# Substitutions in a minibinder directed at a Planococcus sigma24 family protein

The target was a DNA-directed RNA polymerase specialized sigma24 family protein from Planococcus, and the sequence used may represent a single domain. The site was a largely helical surface combining hydrophobic and charged side chains.

Target sequence: MSIDEQLIRRLADRDKQALSEIYDRYHLLVWNFARRNQADQASCEELVHFVFHELWARPVEFENGRKLAIALIECCKSKMAVQQKMKKCC

Starting binder, 89 residues: SDSELAFEVLLQLIGIYSDVLDQADRREVDLEQAKAIYRRKAEAVIEKYRGSVSPASIRSLEEWARIIEGNLAPYAPALNRRLAARGEN

Co-folded model of the target and the binder:
């Protein structure tokens, strides 16, 4: 069982240290993705915060046959798609 | 579309990163070996798609590969502490 799989199981058991360990492993990856897709630093910070907040709130949704790193980036892209759709409607 | 295929290729580069972190966690590779493995596999994936995505998307993916490889360096101090705690230096 991979370290990421162990971390997600610990997170599902509400181990907050597991969230910190996942953040250390993947924060830069998520940040770099946000930076290349957002206009300013505040928007990047909000997107990164959203992704890790969703991971804490619903860890099982990040465990669905996908690698954790991929699930984090897909969460990022999904949030940006919703934001872009709302801007067009406004 | 070109952007959808390019994103799927980016996800493959991210998957390679995750695999390399797992190898490092299992003590199968050190940092320099991890970088070399990542670079080789990332280059192979990008080359596989060179005729399928636009040249602009290829340049973006090549930049992504360099950025993702660079993420290994900040991870190295945490990895080295874990290896030292397990009696490996």
């Amino acid at each position: 069982m991979s370290i990421d799989e162990q971390l997600i199981r610990r997170l599902a058991d509400r181990d907050k240290q597991a969230l910190s360990e996942i953040y250390d492993r993947y924060h830069l990856l998520v940040w770099n993705f946000a930076r290349r897709n957002q206009a300013d630093q505040a928007s990047c910070e909000e997107l990164v915060h959203f992704v890790f907040h969703e991971l804490w709130a619903r860890p099982v949704e990040f465990e669905n046959g996908r690698k954790l790193a991929i699930a984090l980036i897909e969460c990022c892209k999904s949030k940006m798609a919703v934001q872009q759709k709302m801007k067009k409607c406004c | 579309s070109d952007s959808e295929l390019a994103f799927e290729v980016l996800l493959q580069l991210i998957g390679i990163y995750s695999d390399v972190l797992d190898q490092a966690d299992r003590r199968e590779v050190d940092l320099e070996q991890a970088k070399a493995i990542y670079r080789r596999k990332a280059e192979a994936v990008i080359e596989k798609y060179r005729g399928s995505v636009s040249p602009a998307s290829i340049r973006s993916l090549e930049e992504w590969a360099r950025i993702i490889e660079g993420n290994l360096a900040p991870y190295a101090p945490a990895l080295n502490r874990r290896l030292a705690a397990r009696g490996e230096n």

Binder helix 1 lay against target Leu29, Phe33, Ala69, Ile70 and Ile73 and formed salt bridges with target Arg25 and Lys67. Binder helix 3 met a stretch that included target Leu28, Asn32 and Arg36.

All structures and binding outcomes were computed predictions, not measurements. Each variant was built on, and compared with, the best design so far, termed the current lead.

## Binder loop and helix 3, off the contact surface

Variant 1 combined p.Val53Leu, in a loop, with p.Leu72Phe, in helix 3. Neither original residue made steady contact with the target. The pair appeared to leave predicted affinity higher, and both substitutions were carried forward. The new side chains also lacked steady target contacts, so the interface did not explain the gain, and neither could be credited alone.

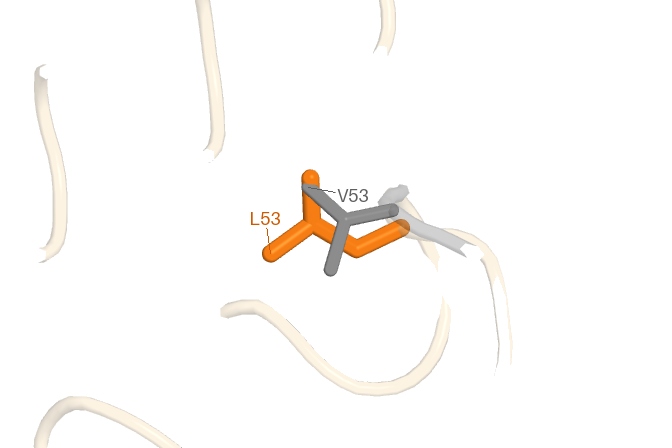
The p.Val53Leu site, with the old side chain gray and the new one orange; target residues, blue in close-ups, were too distant to be drawn. Throughout, dashed lines are the polar contacts of just the one model drawn; some don't hold up in repeat predictions, and the text doesn't count them.

## The middle of helix 1

Variant 2 introduced p.Ser18Gln at a serine that hydrogen-bonded to target Asp4. With this change, the binder was predicted to bind far less readily, and the substitution was discarded. Gln18 kept the bond to Asp4, rested against target Lys67 and Ala69, and hydrogen-bonded to the backbone of target Leu68 and Ala69. These added contacts did not explain the loss, although the longer side chain may have crowded a space suited to a small one.

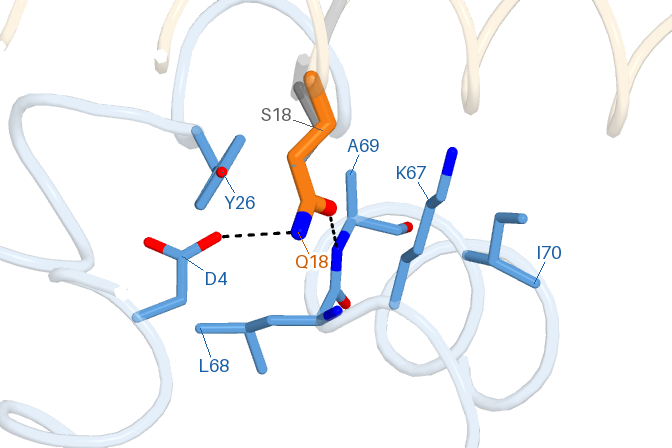
The p.Ser18Gln site with target Asp4, Tyr26, Lys67, Leu68, Ala69 and Ile70.

In variant 3, p.Ile14Gln replaced an isoleucine nestled among target Leu29, Ala69, Ile70 and Ile73. Predicted binding fell sharply relative to the current lead, which was retained. The variant could not be placed reliably on the target, so its contacts were unknown. A polar amide probably suited this hydrophobic patch poorly, since it would shed water without finding replacement hydrogen bonds.

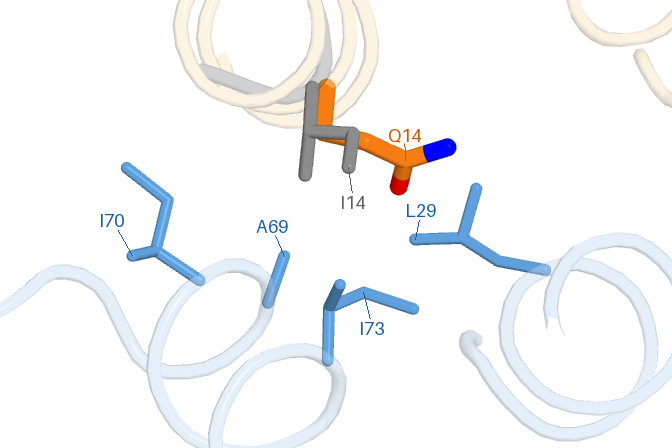
The p.Ile14Gln variant laid onto the earlier design's pose, with target Leu29, Ala69, Ile70 and Ile73.

## Helix 3 opposite target Leu28 and Asn32

Variant 4 carried p.Asn71Leu. The asparagine had lain against target Leu28 and hydrogen-bonded to target Asn32. The predicted effect on binding was favorable, and Leu71 joined Leu53 and Phe72 in the current lead. The leucine gave up the hydrogen bond but touched both Leu28 and Leu29 of the target, while binder Asp22 gained a hydrogen bond to the backbone of target Ile3. Nonpolar packing against the adjacent leucines was probably worth more than the lost polar contact.

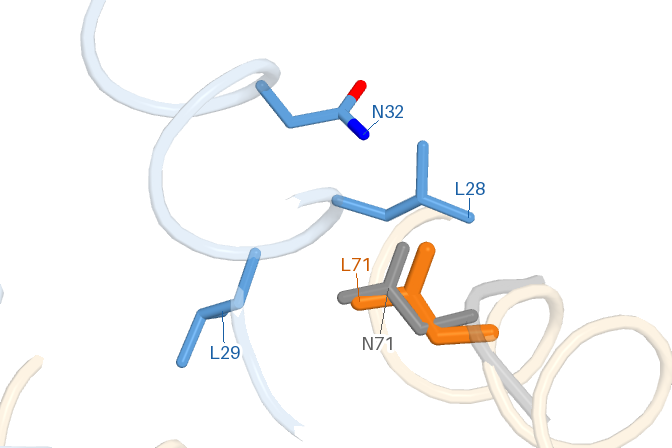
The p.Asn71Leu site with target Leu28, Leu29 and Asn32.

## Around target Lys67 and Arg36, and outlying binder positions

Variant 5 introduced p.Gly15Ala in helix 1, where the glycine backbone hydrogen-bonded to target Lys67. Swapping in alanine gave an about equally good binder in the prediction, and the current lead stood. Packing against Lys67 replaced the hydrogen bond. Binder Ile14 lost contact with target Ile70, and binder Arg82 lost its salt bridge to target Glu21, so gains and losses may have balanced.

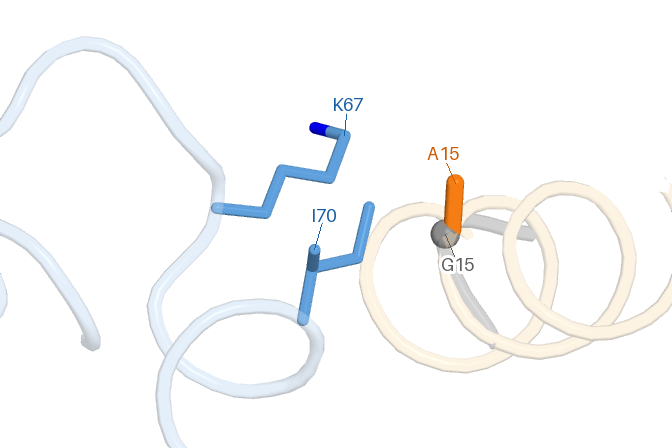
The p.Gly15Ala site with target Lys67 and Ile70.

Variant 6 paired p.Ile46Leu in helix 2 with p.Ile58Met in helix 3, both at positions without persistent target contact. Predicted affinity seemed to stay where it was, and neither was kept. The new residues likewise stayed off the target, as might be expected of conservative changes there. Nearby shifts included a new contact between binder Leu11 and target Ile73 and a lost one between binder Leu21 and target Arg25.

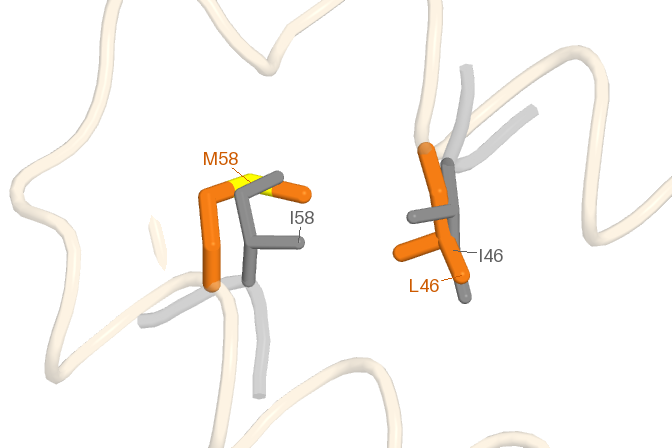
The p.Ile46Leu and p.Ile58Met sites, with no target residue near enough to be drawn.

Variant 7 combined p.Tyr38Phe, at a noncontacting position in helix 2, with p.Ser60Asn, at a helix 3 serine hydrogen-bonded to target Arg36. So modified, the binder was predicted to bind much as before, and the current lead was unchanged. Phe38 made no steady contact, and Asn60 preserved the bond, suggesting that either small polar residue could serve. Binder Asp22 lost its bond to the target Ile3 backbone.

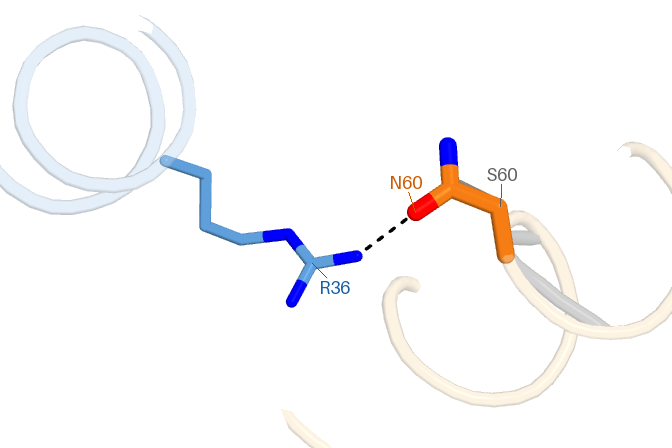
The p.Ser60Asn site with target Arg36.

Variant 8 brought together p.Gly15Ala and p.Ser60Asn, at the residues that hydrogen-bonded to target Lys67 and Arg36, respectively. Computed binding was about level with the current lead, which remained in place. Ala15 again leaned on Lys67, Asn60 again bonded to Arg36, and binder Ile14 lost touch with target Ile70. Both substitutions appeared tolerable, with no benefit from combining them.

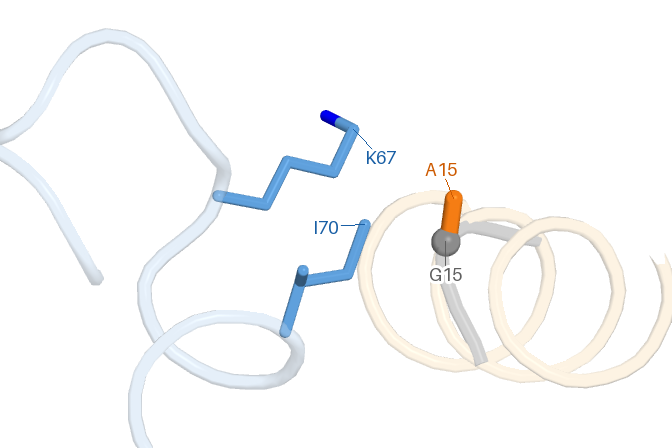
The p.Gly15Ala site in variant 8, with target Lys67 and Ile70.

In variant 9, p.Asp19Gln replaced the salt-bridge partner of target Lys67, and p.Trp64Met replaced a helix 3 tryptophan lying across target Asn32, Phe33 and Arg36. The predicted effect was roughly neutral, and the pair was not adopted. Gln19 had no stable partner, whereas Met64 reached the same residues as the tryptophan. Among other shifts, binder Ile68 gained contact with target Leu29 and binder Ile67 lost contact with target Arg36. The salt bridge seemed dispensable in this setting, and a long nonpolar chain could apparently stand in for the ring.

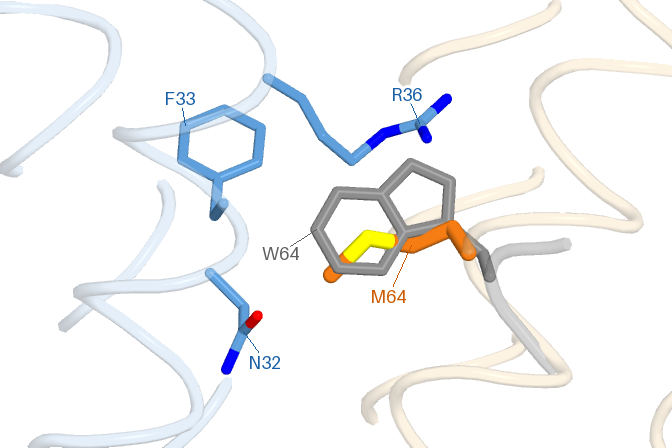
The p.Trp64Met site with target Asn32, Phe33 and Arg36.

Variant 10 joined p.Gly15Ala, at the glycine bonded to target Lys67, with p.Arg81Leu, at a helix 3 arginine paired with target Asp24. Swapping these in left predicted binding about as strong, and neither was retained. Ala15 touched Lys67, Leu81 made no steady contact, and binder Ile14, Leu21 and Asp22 each lost some packing. The Arg81 salt bridge probably contributed little, as is common for charge pairs exposed to water.

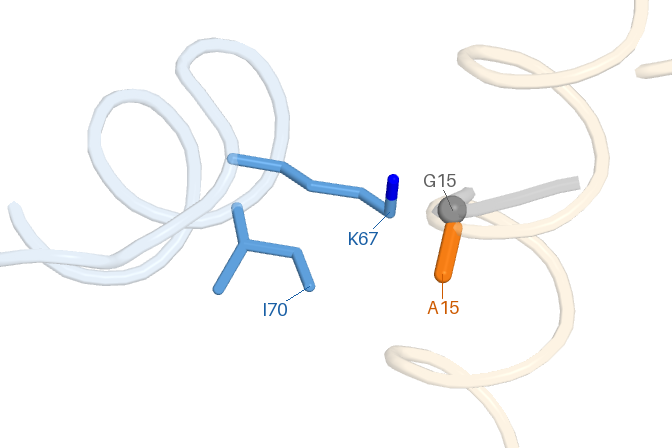
The p.Gly15Ala site in variant 10, with target Lys67 and Ile70.

Variant 11 carried p.Arg66Glu and p.Ala76Val, at helix 3 positions that did not consistently reach the target. Computed affinity appeared essentially unchanged, and the current lead was kept. Neither new residue engaged the target, which may explain why a charge reversal was tolerated. Elsewhere, binder Asp22 exchanged its packing against target Ser2 for Ile3 and formed a salt bridge with target Arg25, but also approached the like-charged target Asp4.

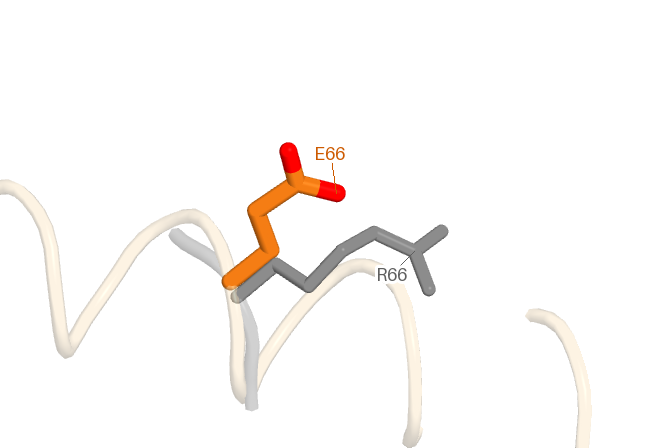
The p.Arg66Glu site, with no target residue near enough to be drawn.

## Along helix 1

Variant 12 introduced p.Asp22Ser at an aspartate that touched target Ser2 and hydrogen-bonded to the backbone of target Ile3. The altered binder was expected to bind about as readily as before and was not taken further. Ser22 only grazed Ser2, and the salt bridge from binder Arg82 to target Glu21 disappeared. The aspartate's hold on the target's amino terminus therefore seemed of minor importance.

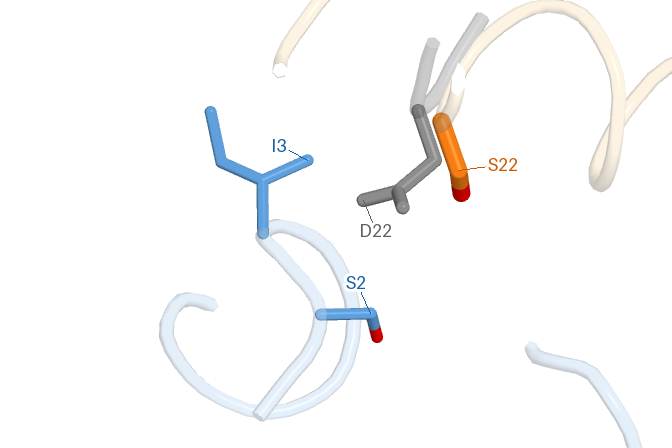
The p.Asp22Ser site with target Ser2 and Ile3.

Variant 13 combined p.Phe7Trp and p.Ile14Leu. Phe7 had rested on target Phe33, Ile73 and Lys77, and Ile14 on target Leu29, Ala69, Ile70 and Ile73. Modelled binding was roughly flat against the current lead, which stood. Trp7 kept the partners of the phenylalanine, and Leu14 kept those of the isoleucine except Ala69. Binder Ser18 gained contact with target Lys67, while binder Leu10, Leu11 and Gly15 lost interactions with target Phe33, Ile70 and Lys67, respectively. Continued hydrophobic cover of the patch probably made the rearrangement tolerable.

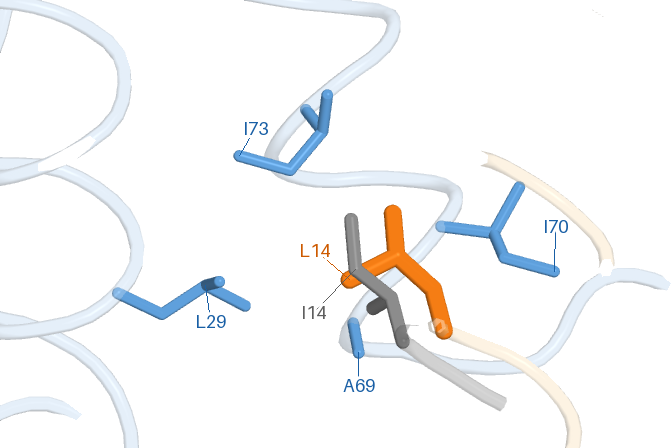
The p.Ile14Leu site with target Leu29, Ala69, Ile70 and Ile73.

In variant 14, p.Phe7Glu put an acid in place of the ring that contacted target Phe33, Ile73 and Lys77. The computed effect on binding was about neutral, and Phe7 was retained. Glu7 no longer reached Phe33 or Ile73 but lay along Lys77 and formed a salt bridge with it. That pairing, perhaps helped by new contacts such as binder Ile68 with target Leu29, may have offset the lost aromatic packing.

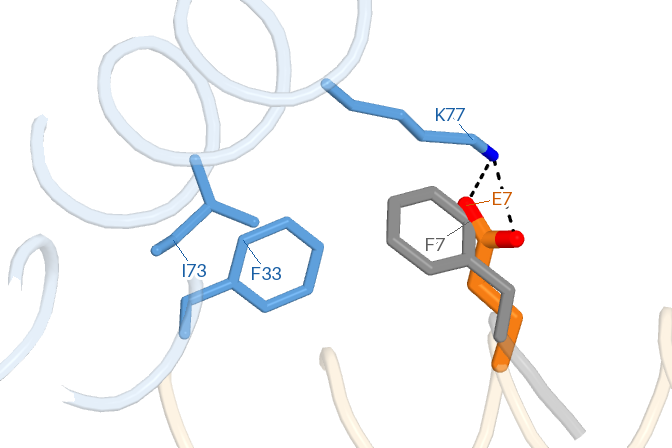
The p.Phe7Glu site with target Phe33, Ile73 and Lys77.

Variant 15 introduced p.Gln23Leu at a glutamine with no lasting target contact. The swap yielded a binder of similar predicted strength and was not kept. Leu23 also stayed clear of the target and no other contacts changed, so the added hydrophobic surface presumably went unused.

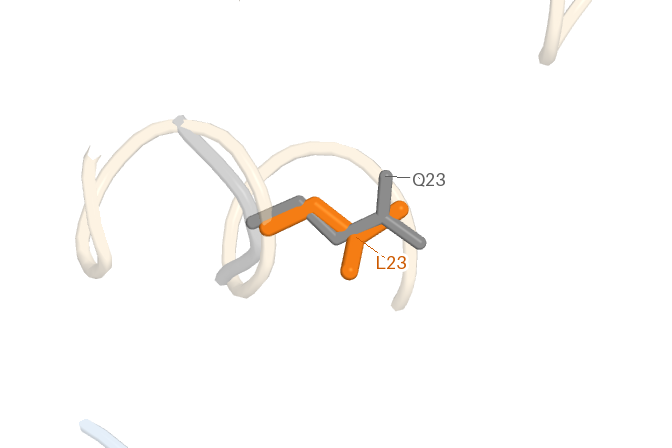
The p.Gln23Leu site, with no target residue near enough to be drawn.

Variant 16 enlarged two noncontacting valines through p.Val20Ile in helix 1 and p.Val45Leu in helix 2. The pair seemed to leave predicted affinity where it was, and the current lead remained. Neither new side chain engaged the target, a plausible reason for the lack of effect. Binder Leu11 gained contact with target Ile73, and binder Arg82 lost its pairing with target Glu21.

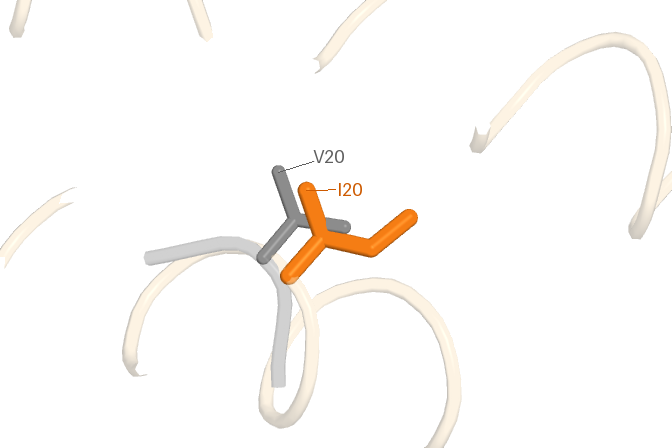
The p.Val20Ile site, with no target residue near enough to be drawn.

## Helices 1 and 3 facing target Arg25 and Phe33

Variant 17 combined p.Asp25Glu and p.Trp64Tyr. Asp25 had touched target Ile3 and formed a salt bridge with target Arg25, while Trp64 had covered target Asn32, Phe33 and Arg36. Bearing both changes, the binder was predicted to bind much as before, and neither was adopted. Glu25 reproduced the contacts of the aspartate, and Tyr64 held Phe33 and Arg36 but not Asn32. Preserving the negative charge and the cover over Phe33 was probably sufficient.

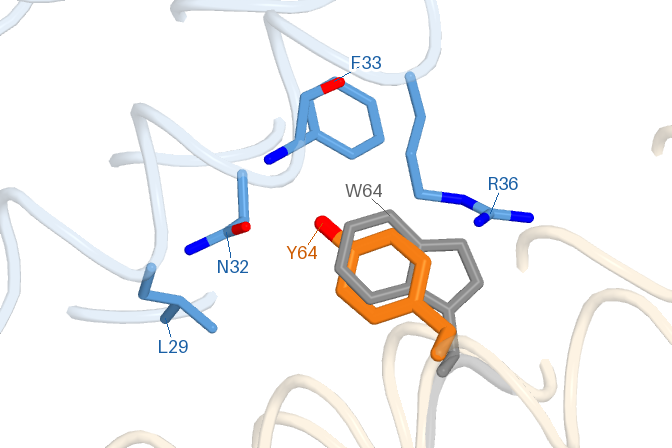
The p.Trp64Tyr site with target Leu29, Asn32, Phe33 and Arg36.

Variant 18 paired p.Ile14Phe, at the residue seated among target Leu29, Ala69, Ile70 and Ile73, with p.Trp64Val, at the residue spanning target Asn32, Phe33 and Arg36. Predicted binding dropped far below that of the current lead, and the pair was discarded. Phe14 touched Leu29, Phe33 and Ile73 but not Ala69 or Ile70, and Val64 reached only Arg36. Binder Tyr17 and Ile68 gained contact with target Leu29, but binder Phe7 no longer packed against target Ile73, nor binder Glu63 and Ile67 against target Arg36. The ring may have been too bulky at position 14, the valine too short at position 64, or both; neither was tested alone.

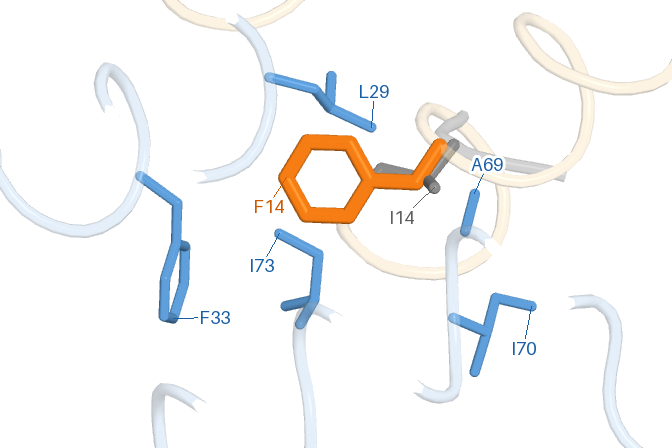
The p.Ile14Phe site with target Leu29, Phe33, Ala69, Ile70 and Ile73.

## The whole interface

The best design overall was variant 4, which carried p.Val53Leu, p.Asn71Leu and p.Leu72Phe. It was predicted to bind better than the starting design, and its interface was modelled with confidence.

Final binder: SDSELAFEVLLQLIGIYSDVLDQADRREVDLEQAKAIYRRKAEAVIEKYRGSLSPASIRSLEEWARIIEGLFAPYAPALNRRLAARGEN

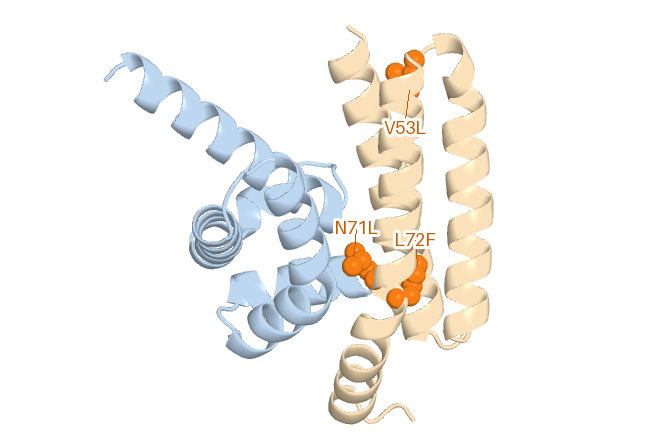
The final complex, with the target pale blue, the binder pale orange and the side chains that differ from the start shown as orange spheres.

The predictions favored hydrophobic cover over target Leu28, Leu29, Phe33 and the patch formed by Ala69, Ile70 and Ile73. On the binder, this meant an aliphatic residue at position 14 (isoleucine, or leucine as tested alongside Trp7) and leucine rather than asparagine at position 71. Position 64 accepted tryptophan and, in paired substitutions, methionine or tyrosine, all long enough to reach target Phe33. Serine was preferred at position 18, and Leu53 and Phe72 were favored as a pair despite lacking steady target contacts.

Binder position 7 accepted either an aromatic ring or a glutamate paired with target Lys77, and position 15 accepted glycine or alanine. The polar contacts at binder positions 19, 22 and 81 could be given up in separate variants, and those at 25 and 60 conservatively replaced, with little predicted change. The predictions argued against glutamine at position 14 or 18, even where it added contacts, and against combining phenylalanine at position 14 with valine at position 64.